# Substitutions in a minibinder against a bacterial DUF3795 protein

The target is a DUF3795 domain-containing protein from bacteria.

Target sequence: MIAYCGINCDECPSYTGTITGDETLLAKMNEAFGNGKTDATDFVCLGCKYDDVKLIATDCARCAIRSCAKAKGKDFCATCDEFETCDTMKPYRGDGTATRDKRNAFLRAKNIRANG

Starting binder sequence: NIDNLSEEEVERIMEILVRLYMDLRDYRRRSGSSSSRIARLFTIIFRLMRRFHRLLERIRRRRQ

A model of the two together, with the target as the first chain:
């Protein structure tokens, strides 16, 4: 399953921890990406393509990429005409500030666009 | 029979389990109640999710 932004859910610890029932993996996600008000249960996720926000992680429910793609009726940001230039995907483009996971998601999205 | 479930039926069961998990989390947060009974319920829900995930993987392998 590929997220709106190009992240592969099979490689995401929130998704894999949820479907395998690995509470330790979800706790590690909270340690890495959470804040003082979150806990491991905020990282339970079946993938951001679900409309029902009860089925996805707290941060996915608030994700600007997801919101934009859904509003435009796009299955992926890669199919948007503004994909290469928009501010929403800026944190994922590799300009030296993007994390490896975000950069890989952007490259995967570019491959979807090229093959589409 | 569990072996007769379709891929779509197993996916729907997974959705139900996650919704129950989230409702239980919201109940715990509102009530501030005892963690031991609630912790057991979380464990049961995750165990069921593991079982149905393994079934889903078997169904998908058969369709390759």
């Amino acid at each position: 399953m590929i997220a709106y932004c190009g992240i592969n859910c099979d490689e995401c610890p929130s998704y894999t921890g949820t479907i395998t029932g690995d509470e330790t993996l979800l706790a590690k996600m909270n340690e890495a990406f959470g804040n003082g008000k979150t806990d491991a249960t905020d990282f339970v996720c079946l993938g951001c393509k679900y409309d029902d926000v009860k089925l996805i992680a707290t941060d996915c429910a608030r994700c600007a990429i997801r919101s934009c793609a859904k509003a435009k009726g796009k299955d992926f940001c890669a199919t948007c005409d503004e994909f290469e230039t928009c501010d929403t995907m800026k944190p994922y483009r590799g300009d030296g500030t993007a994390t490896r996971d975000k950069r890989n998601a952007f490259l995967r999205a570019k491959n979807i666009r090229a093959n589409g | 029979n569990i072996d007769n479930l379709s891929e779509e039926e197993v996916e729907r069961i997974m959705e139900i389990l996650v919704r129950l998990y989230m409702d239980l989390r919201d109940y715990r947060r509102r009530s501030g109640s005892s963690s031991s009974r609630i912790a057991r319920l979380f464990t049961i829900i995750f165990r069921l999710m593991r079982r149905f995930h393994r079934l889903l993987e078997r169904i998908r392998r058969r369709r390759q």

All structures and outcomes described here are computational predictions, and none has been confirmed by experiment.

Trial 1. The starting design, which is the first incumbent, receives R to M at position 25 and R to M at position 50. The variant is a far poorer predicted binder. In the incumbent, R25 on the binder's first helix lies against target T41 and forms a salt bridge with target D42. R50, on the second helix, rests on target T20 and hydrogen bonds to the backbone of target G21. Methionine is long and flexible but has neither arginine's charge nor its hydrogen bond donors, which may explain the loss. The variant cannot be placed reliably on the target, and this trial does not separate the two substitutions. Neither is kept.

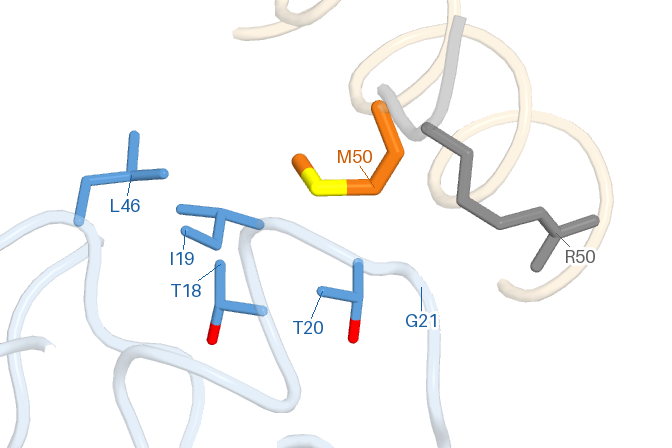
R to M at position 50 is shown near target T18, I19, T20 and G21, with the old side chain gray, the new one orange and the target's residues blue. These views use one predicted model apiece and draw its polar contacts as dashes; a bond that most other predictions lack is treated as absent in the text.

Trial 2. The substitution Y to F at position 21 gives a poorer predicted binder. Y21, on the binder's first helix, sits against target T41 and V44. Phenylalanine keeps the ring and drops only the hydroxyl, yet the variant's placement on the target becomes uncertain. The hydroxyl therefore seems to matter, although it has no identified hydrogen bond to the target that would explain why. The incumbent stands.

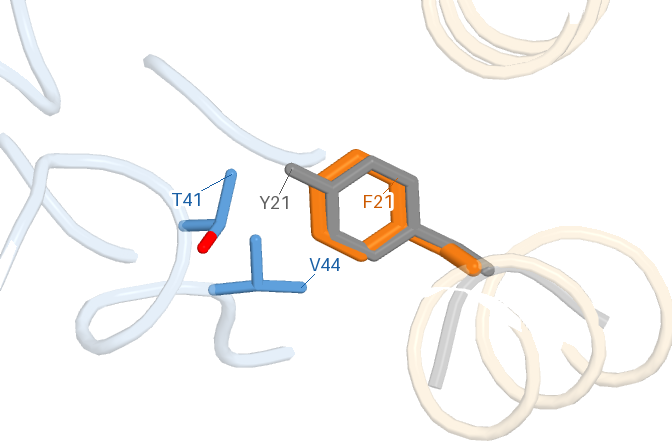
Y to F at position 21 is shown with target T41 and V44.

Trial 3. With V to I at position 18, the design is a poorer predicted binder. V18 of the first helix nestles against target L46 and L55, a hydrophobic patch suited to a small aliphatic side chain. Isoleucine is also branched and nonpolar but is one carbon larger, so the site may lack room for it. No dependable model of the variant complex is available to check this, and valine stays.

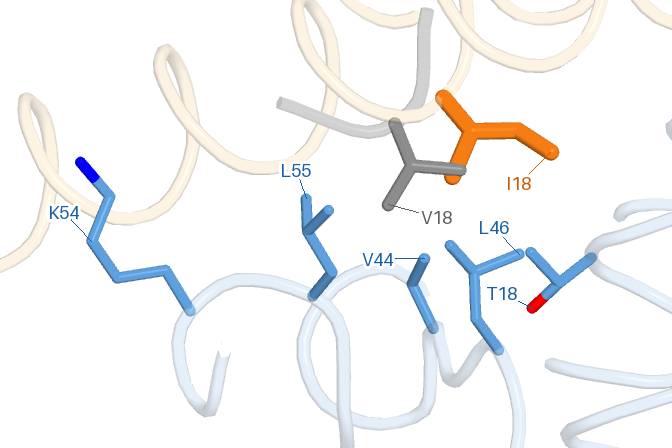
V to I at position 18 appears among target T18, V44, L46, K54 and L55.

Trial 4. Changing E to K at position 15 yields a poorer predicted binder. E15, on the first helix, hydrogen bonds to target Y50 and lies along both that ring and target L55. Lysine reverses the charge and cannot accept a hydrogen bond from a tyrosine hydroxyl. Either difference could be responsible, but the variant's position is too uncertain to show what the lysine does. The starting design remains the incumbent.

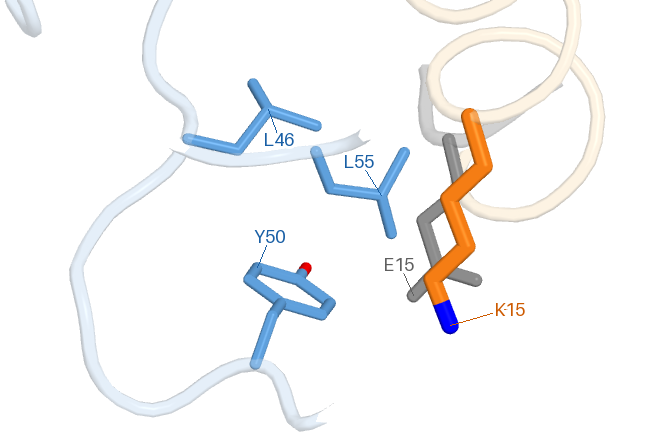
E to K at position 15 is drawn with target L46, Y50 and L55.

Trial 5. The substitution F to M at position 42 gives a better predicted binder. F42, on the second helix, only grazes target E23, and the methionine makes similarly light contact with target T41. Elsewhere, binder R25 gains a hydrogen bond to target T41, while binder M22 loses contact with target K54 and binder R28 loses its salt bridge to target D39. A flexible chain in place of a rigid ring may let the helices settle differently, though this mix of gains and losses does not clearly explain the result. The variant becomes the incumbent.

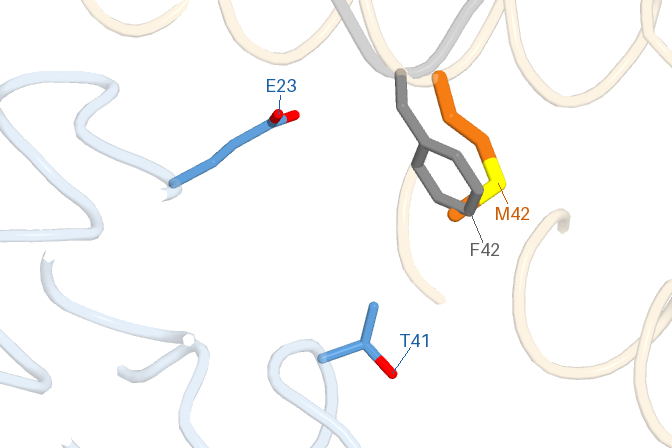
F to M at position 42 is shown with target E23 and T41.

Trial 6. With F to L at position 46, the design is a better predicted binder. The phenylalanine, on the second helix, spreads over target G21, D22, E23 and L26. Leucine reaches only G21 and E23 of that group, and binder M22 gains contact with target T41. This partly acidic surface may accommodate a compact side chain more easily than an aromatic ring, so touching more of the target need not be an advantage. The leucine is carried forward along with M42.

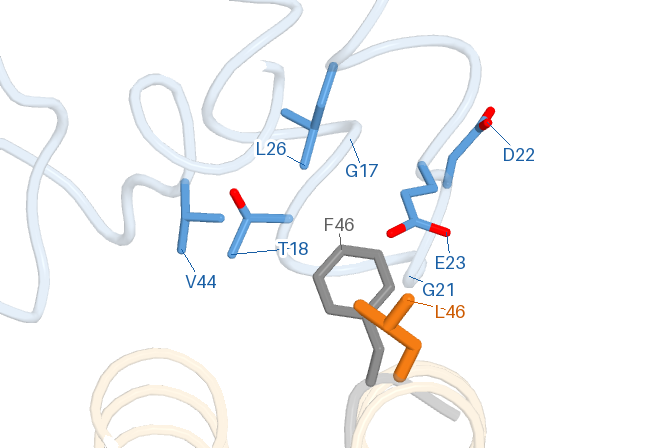
F to L at position 46 appears beside target residues including G21, D22, E23 and L26.

Trial 7. Changing R to Y at position 25 produces a far poorer predicted binder. In the incumbent, R25 lies against target T41, hydrogen bonds to it and pairs with the carboxylate of target D42. Tyrosine can donate a hydrogen bond but cannot make the salt bridge, and the variant finds no well-defined place on the target. The methionine tried here in trial 1 is also uncharged, so both results are consistent with a need for positive charge. Arginine is retained.

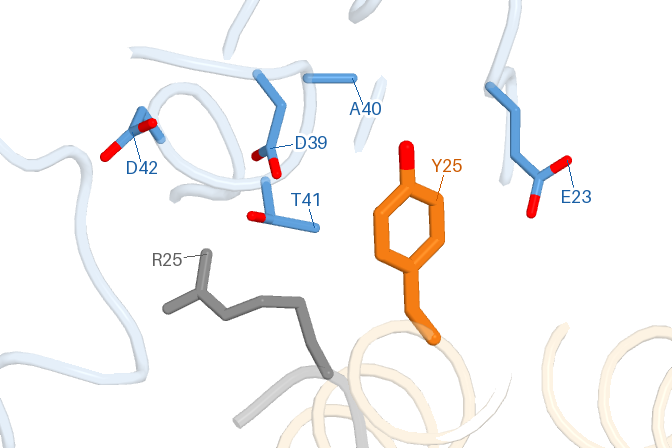
R to Y at position 25 is drawn with target E23, D39, A40, T41 and D42.

Trial 8. The variant with R to L at position 29 is a far poorer predicted binder. R29, near the end of the first helix, forms salt bridges with target D39 and D42. Leucine is shorter and neutral, and it makes no lasting contact with the target. The likely cause of the loss is that these acidic residues are deprived of a charged partner. The incumbent is unchanged.

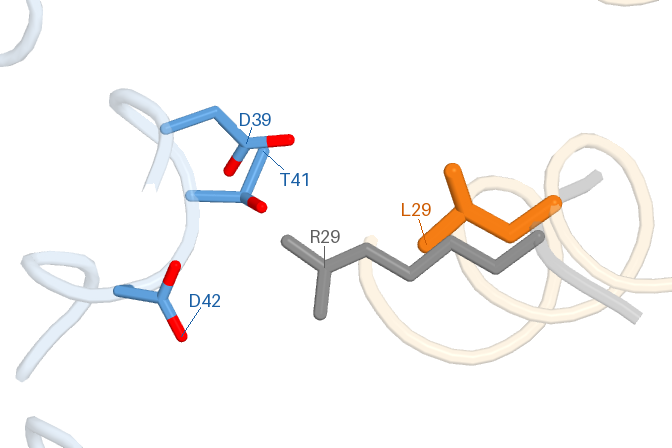
R to L at position 29 is shown with target D39, T41 and D42.

Trial 9. Two substitutions are made on the first helix, M to Q at position 14 and M to H at position 22. Together they give a better predicted binder. M14 rests on target I19, whereas Q14 only brushes target L46. M22 lies against target T41 and V44, whereas H22 fits among target V44, K54 and L55 and hydrogen bonds to the backbone of V44 and K54. Binder V18 also gains contact with target V44, binder M42 settles against target T41, and the hydrogen bond from binder R25 shifts to the backbone of T41. Histidine's ring nitrogens can engage exposed backbone groups in the target's loops, which is a plausible source of the gain, but neither substitution is tested alone. Both pass into the new incumbent.

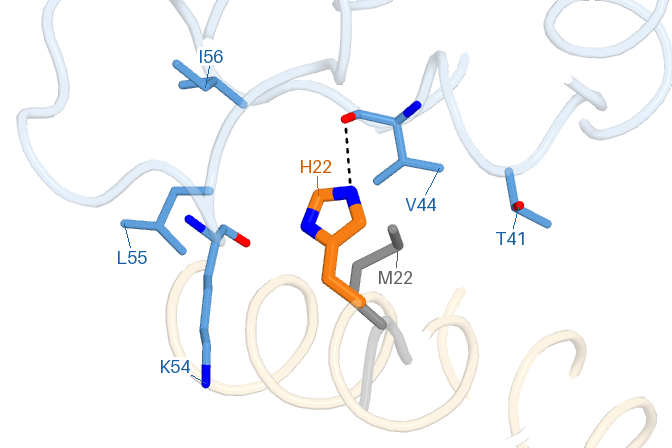
M to H at position 22 appears among target T41, V44, K54, L55 and I56.

Trial 10. The substitution S to T at position 31 leaves predicted binding about the same. This position lies at the end of the first helix, and neither residue makes a persistent contact with the target. The added methyl group apparently has nothing to engage, and the incumbent keeps serine.

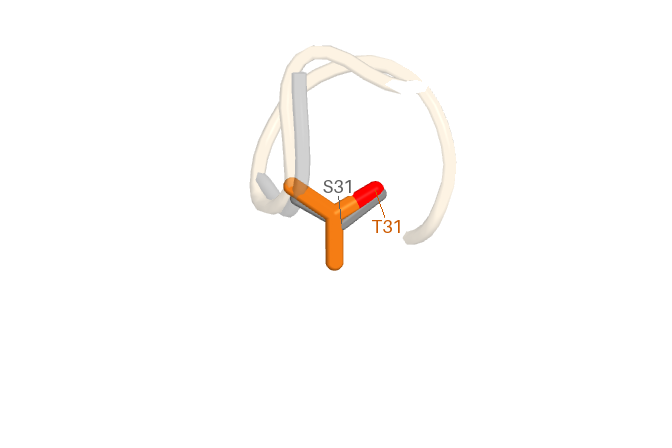
S to T at position 31 is shown, with no target residue near enough to draw.

Trial 11. With E to I at position 11, the design is neither a better nor a poorer predicted binder. E11, on the first helix, has no regular partner on the target, and isoleucine just reaches target Y50. A nonpolar side chain can pair well with an aromatic ring, but this glancing contact probably buries too little surface to matter. The substitution is not adopted.

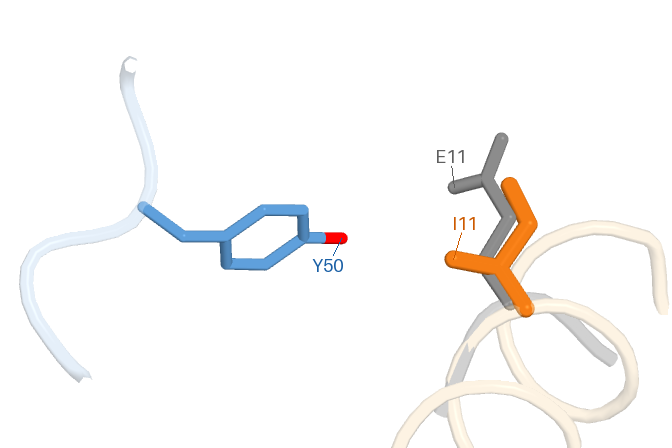
E to I at position 11 is drawn with target Y50.

Trial 12. Changing S to D at position 33 gives a comparable predicted binder. The residue sits in the loop between the binder's helices and stays clear of the target in both forms. The new negative charge seems too remote to affect the interface, and the incumbent stands.

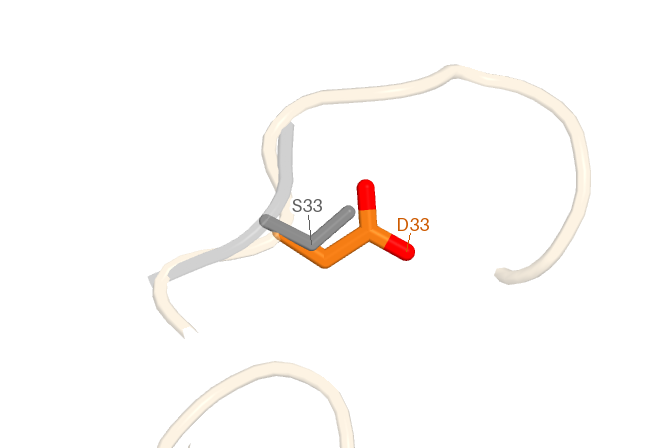
S to D at position 33 appears without target residues, as none lies close by.

Trial 13. The binder receives E to A at position 8 and L to E at position 20. Predicted binding is essentially unchanged. Both positions are on the first helix, and neither engages the target before or after. One acidic side chain is removed and another added, so the net charge also stays the same. Neither substitution is carried forward.

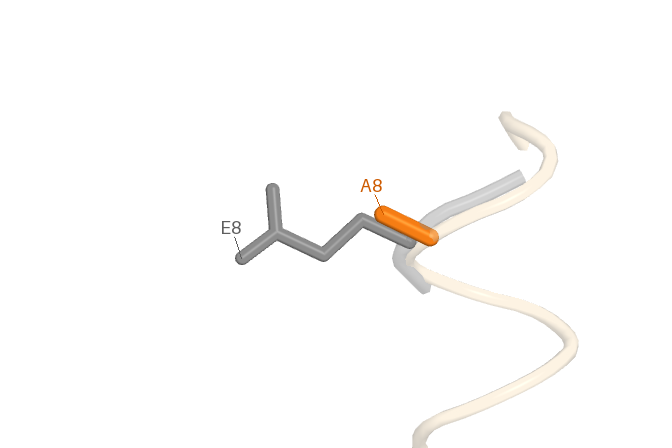
E to A at position 8 is shown, with no target residue in drawing range.

Trial 14. The variant with A to E at position 39 is about as good a predicted binder as the incumbent. Neither side chain at this second-helix position holds a contact with the target. Binder R28 does regain the salt bridge to target D39 that is lost in trial 5. Since the design improves when that bridge disappears and holds level when it returns, it probably contributes little. Alanine stays.

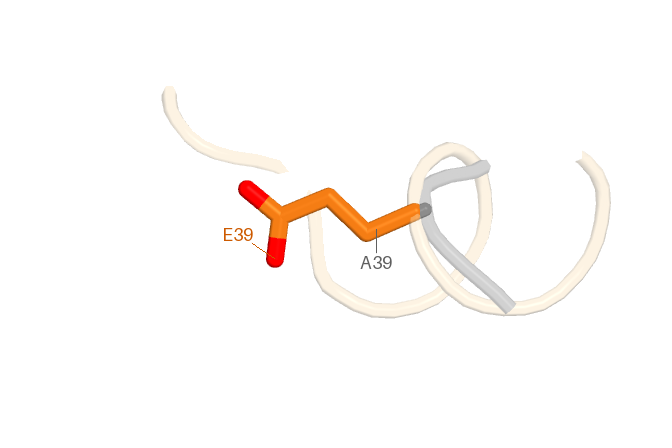
A to E at position 39 is drawn with no target residue nearby.

Trial 15. The substitution L to E at position 20, now made alone, gives a roughly equivalent predicted binder. Again, neither leucine nor glutamate has a stable contact with the target. This suggests that trial 13 combines two neutral changes and does not conceal a gain offset by a loss. The incumbent is retained.

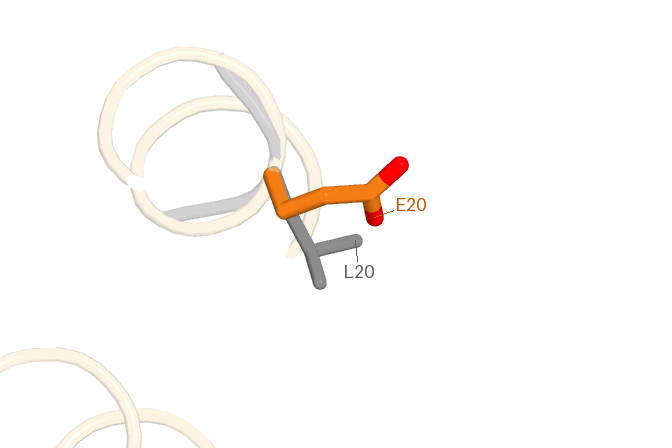
L to E at position 20 is shown, with the target too distant to include.

Trial 16. Changing I to S at position 16 makes little difference to predicted binding. Although it neighbours binder E15 in sequence, neither residue at position 16 maintains contact with the target. Successive side chains on a helix point about 100 degrees apart, so one can lie in the interface while the next misses it. Isoleucine is kept.

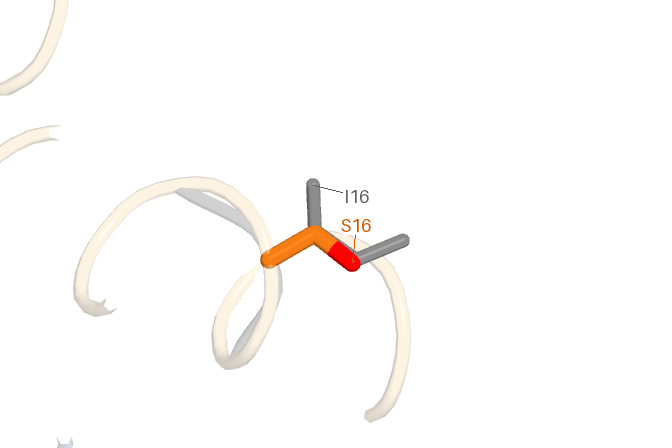
I to S at position 16 appears with no target residue close enough to show.

Trial 17. The substitutions E to M at position 15 and M to F at position 49 together give a far poorer predicted binder. M15 still lies along target Y50 and L55 but lacks the hydrogen bond to Y50. On the second helix, M49 touches target T18, and the larger F49 extends to target I19 and L46 as well. Meanwhile, binder V18 loses contact with target V44, and binder L46 with target G21. The missing hydrogen bond would fit the result of trial 4, but the phenylalanine may also wedge the surfaces apart, and the two effects cannot be separated. Both substitutions are discarded.

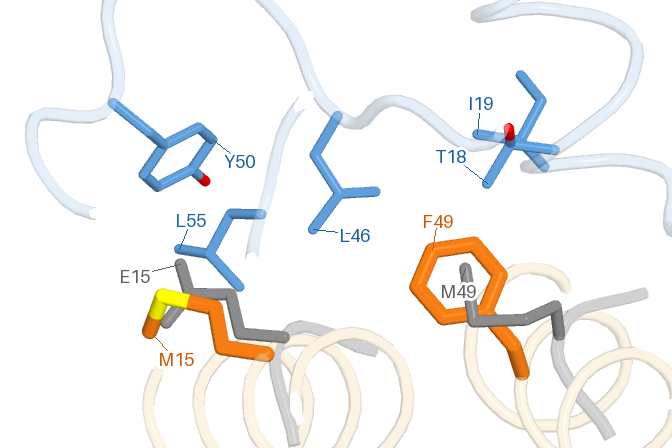
E to M at position 15 and M to F at position 49 are shown with target T18, I19, L46, Y50 and L55.

Trial 18. With R to M at position 50 as its only change, the design is a far poorer predicted binder. In the incumbent, R50 rests against target T20, while the variant has no trustworthy placement on the target. That contact alone hardly explains so large a loss, although arginine's charge may complement the nearby acidic target residues D22 and E23. This substitution could account for the result of trial 1, which leaves the separate effect of methionine at position 25 unknown. Arginine stays.

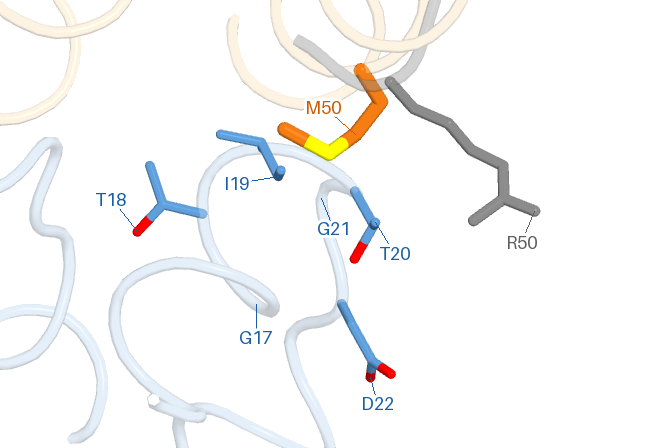
R to M at position 50 is shown near target T18, I19, T20, G21 and D22, with the variant superimposed on the earlier design's pose.

The best design overall is the incumbent established in trial 9. It carries M to Q at position 14, M to H at position 22, F to M at position 42 and F to L at position 46. It is a far better predicted binder than the starting design, and its interface is modelled with confidence.

Final binder sequence: NIDNLSEEEVERIQEILVRLYHDLRDYRRRSGSSSSRIARLMTIILRLMRRFHRLLERIRRRRQ

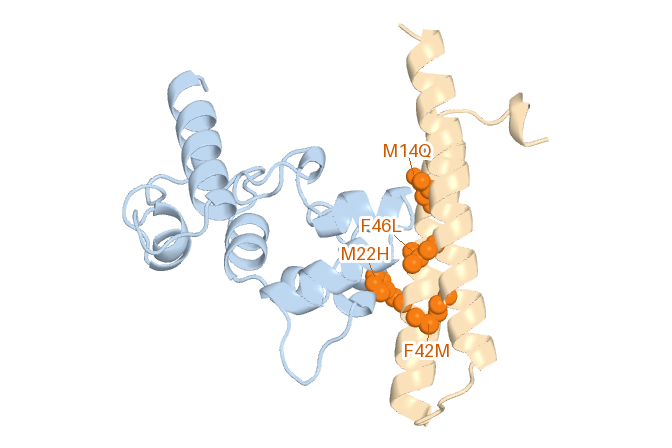
The whole final complex is shown with the target pale blue, the binder pale orange and the side chains that differ from the start as orange spheres.

Against this target, the predictions favor a first helix that combines charge pairing with a close fit. Arginines at binder positions 25 and 29 meet the acidic patch formed by target D39 and D42. Glutamate at position 15 hydrogen bonds to target Y50, valine at 18 fits against target V44, L46 and L55, and tyrosine at 21 covers target T41 and V44. Histidine at 22, favored in combination with glutamine at 14, bonds to the target's backbone. Binder R19 and D23 add salt bridges to target D52 and K54, respectively, although their importance is untested.

On the second helix, the predictions favor methionine at position 42 and leucine at 46 over phenylalanine, and arginine at 50 beside target T20. Binder T43 hydrogen bonds to target E23, and binder M49 and H53 lie against target T18 and I19, but none of these positions is varied alone. The substitutions tried at positions 8, 11, 16, 20, 31, 33 and 39 leave predicted binding about the same. The changes to avoid, on these predictions, are uncharged replacements for the arginines at 25, 29 and 50, loss of the glutamate at 15, and even such conservative substitutions as isoleucine at 18 or phenylalanine at 21.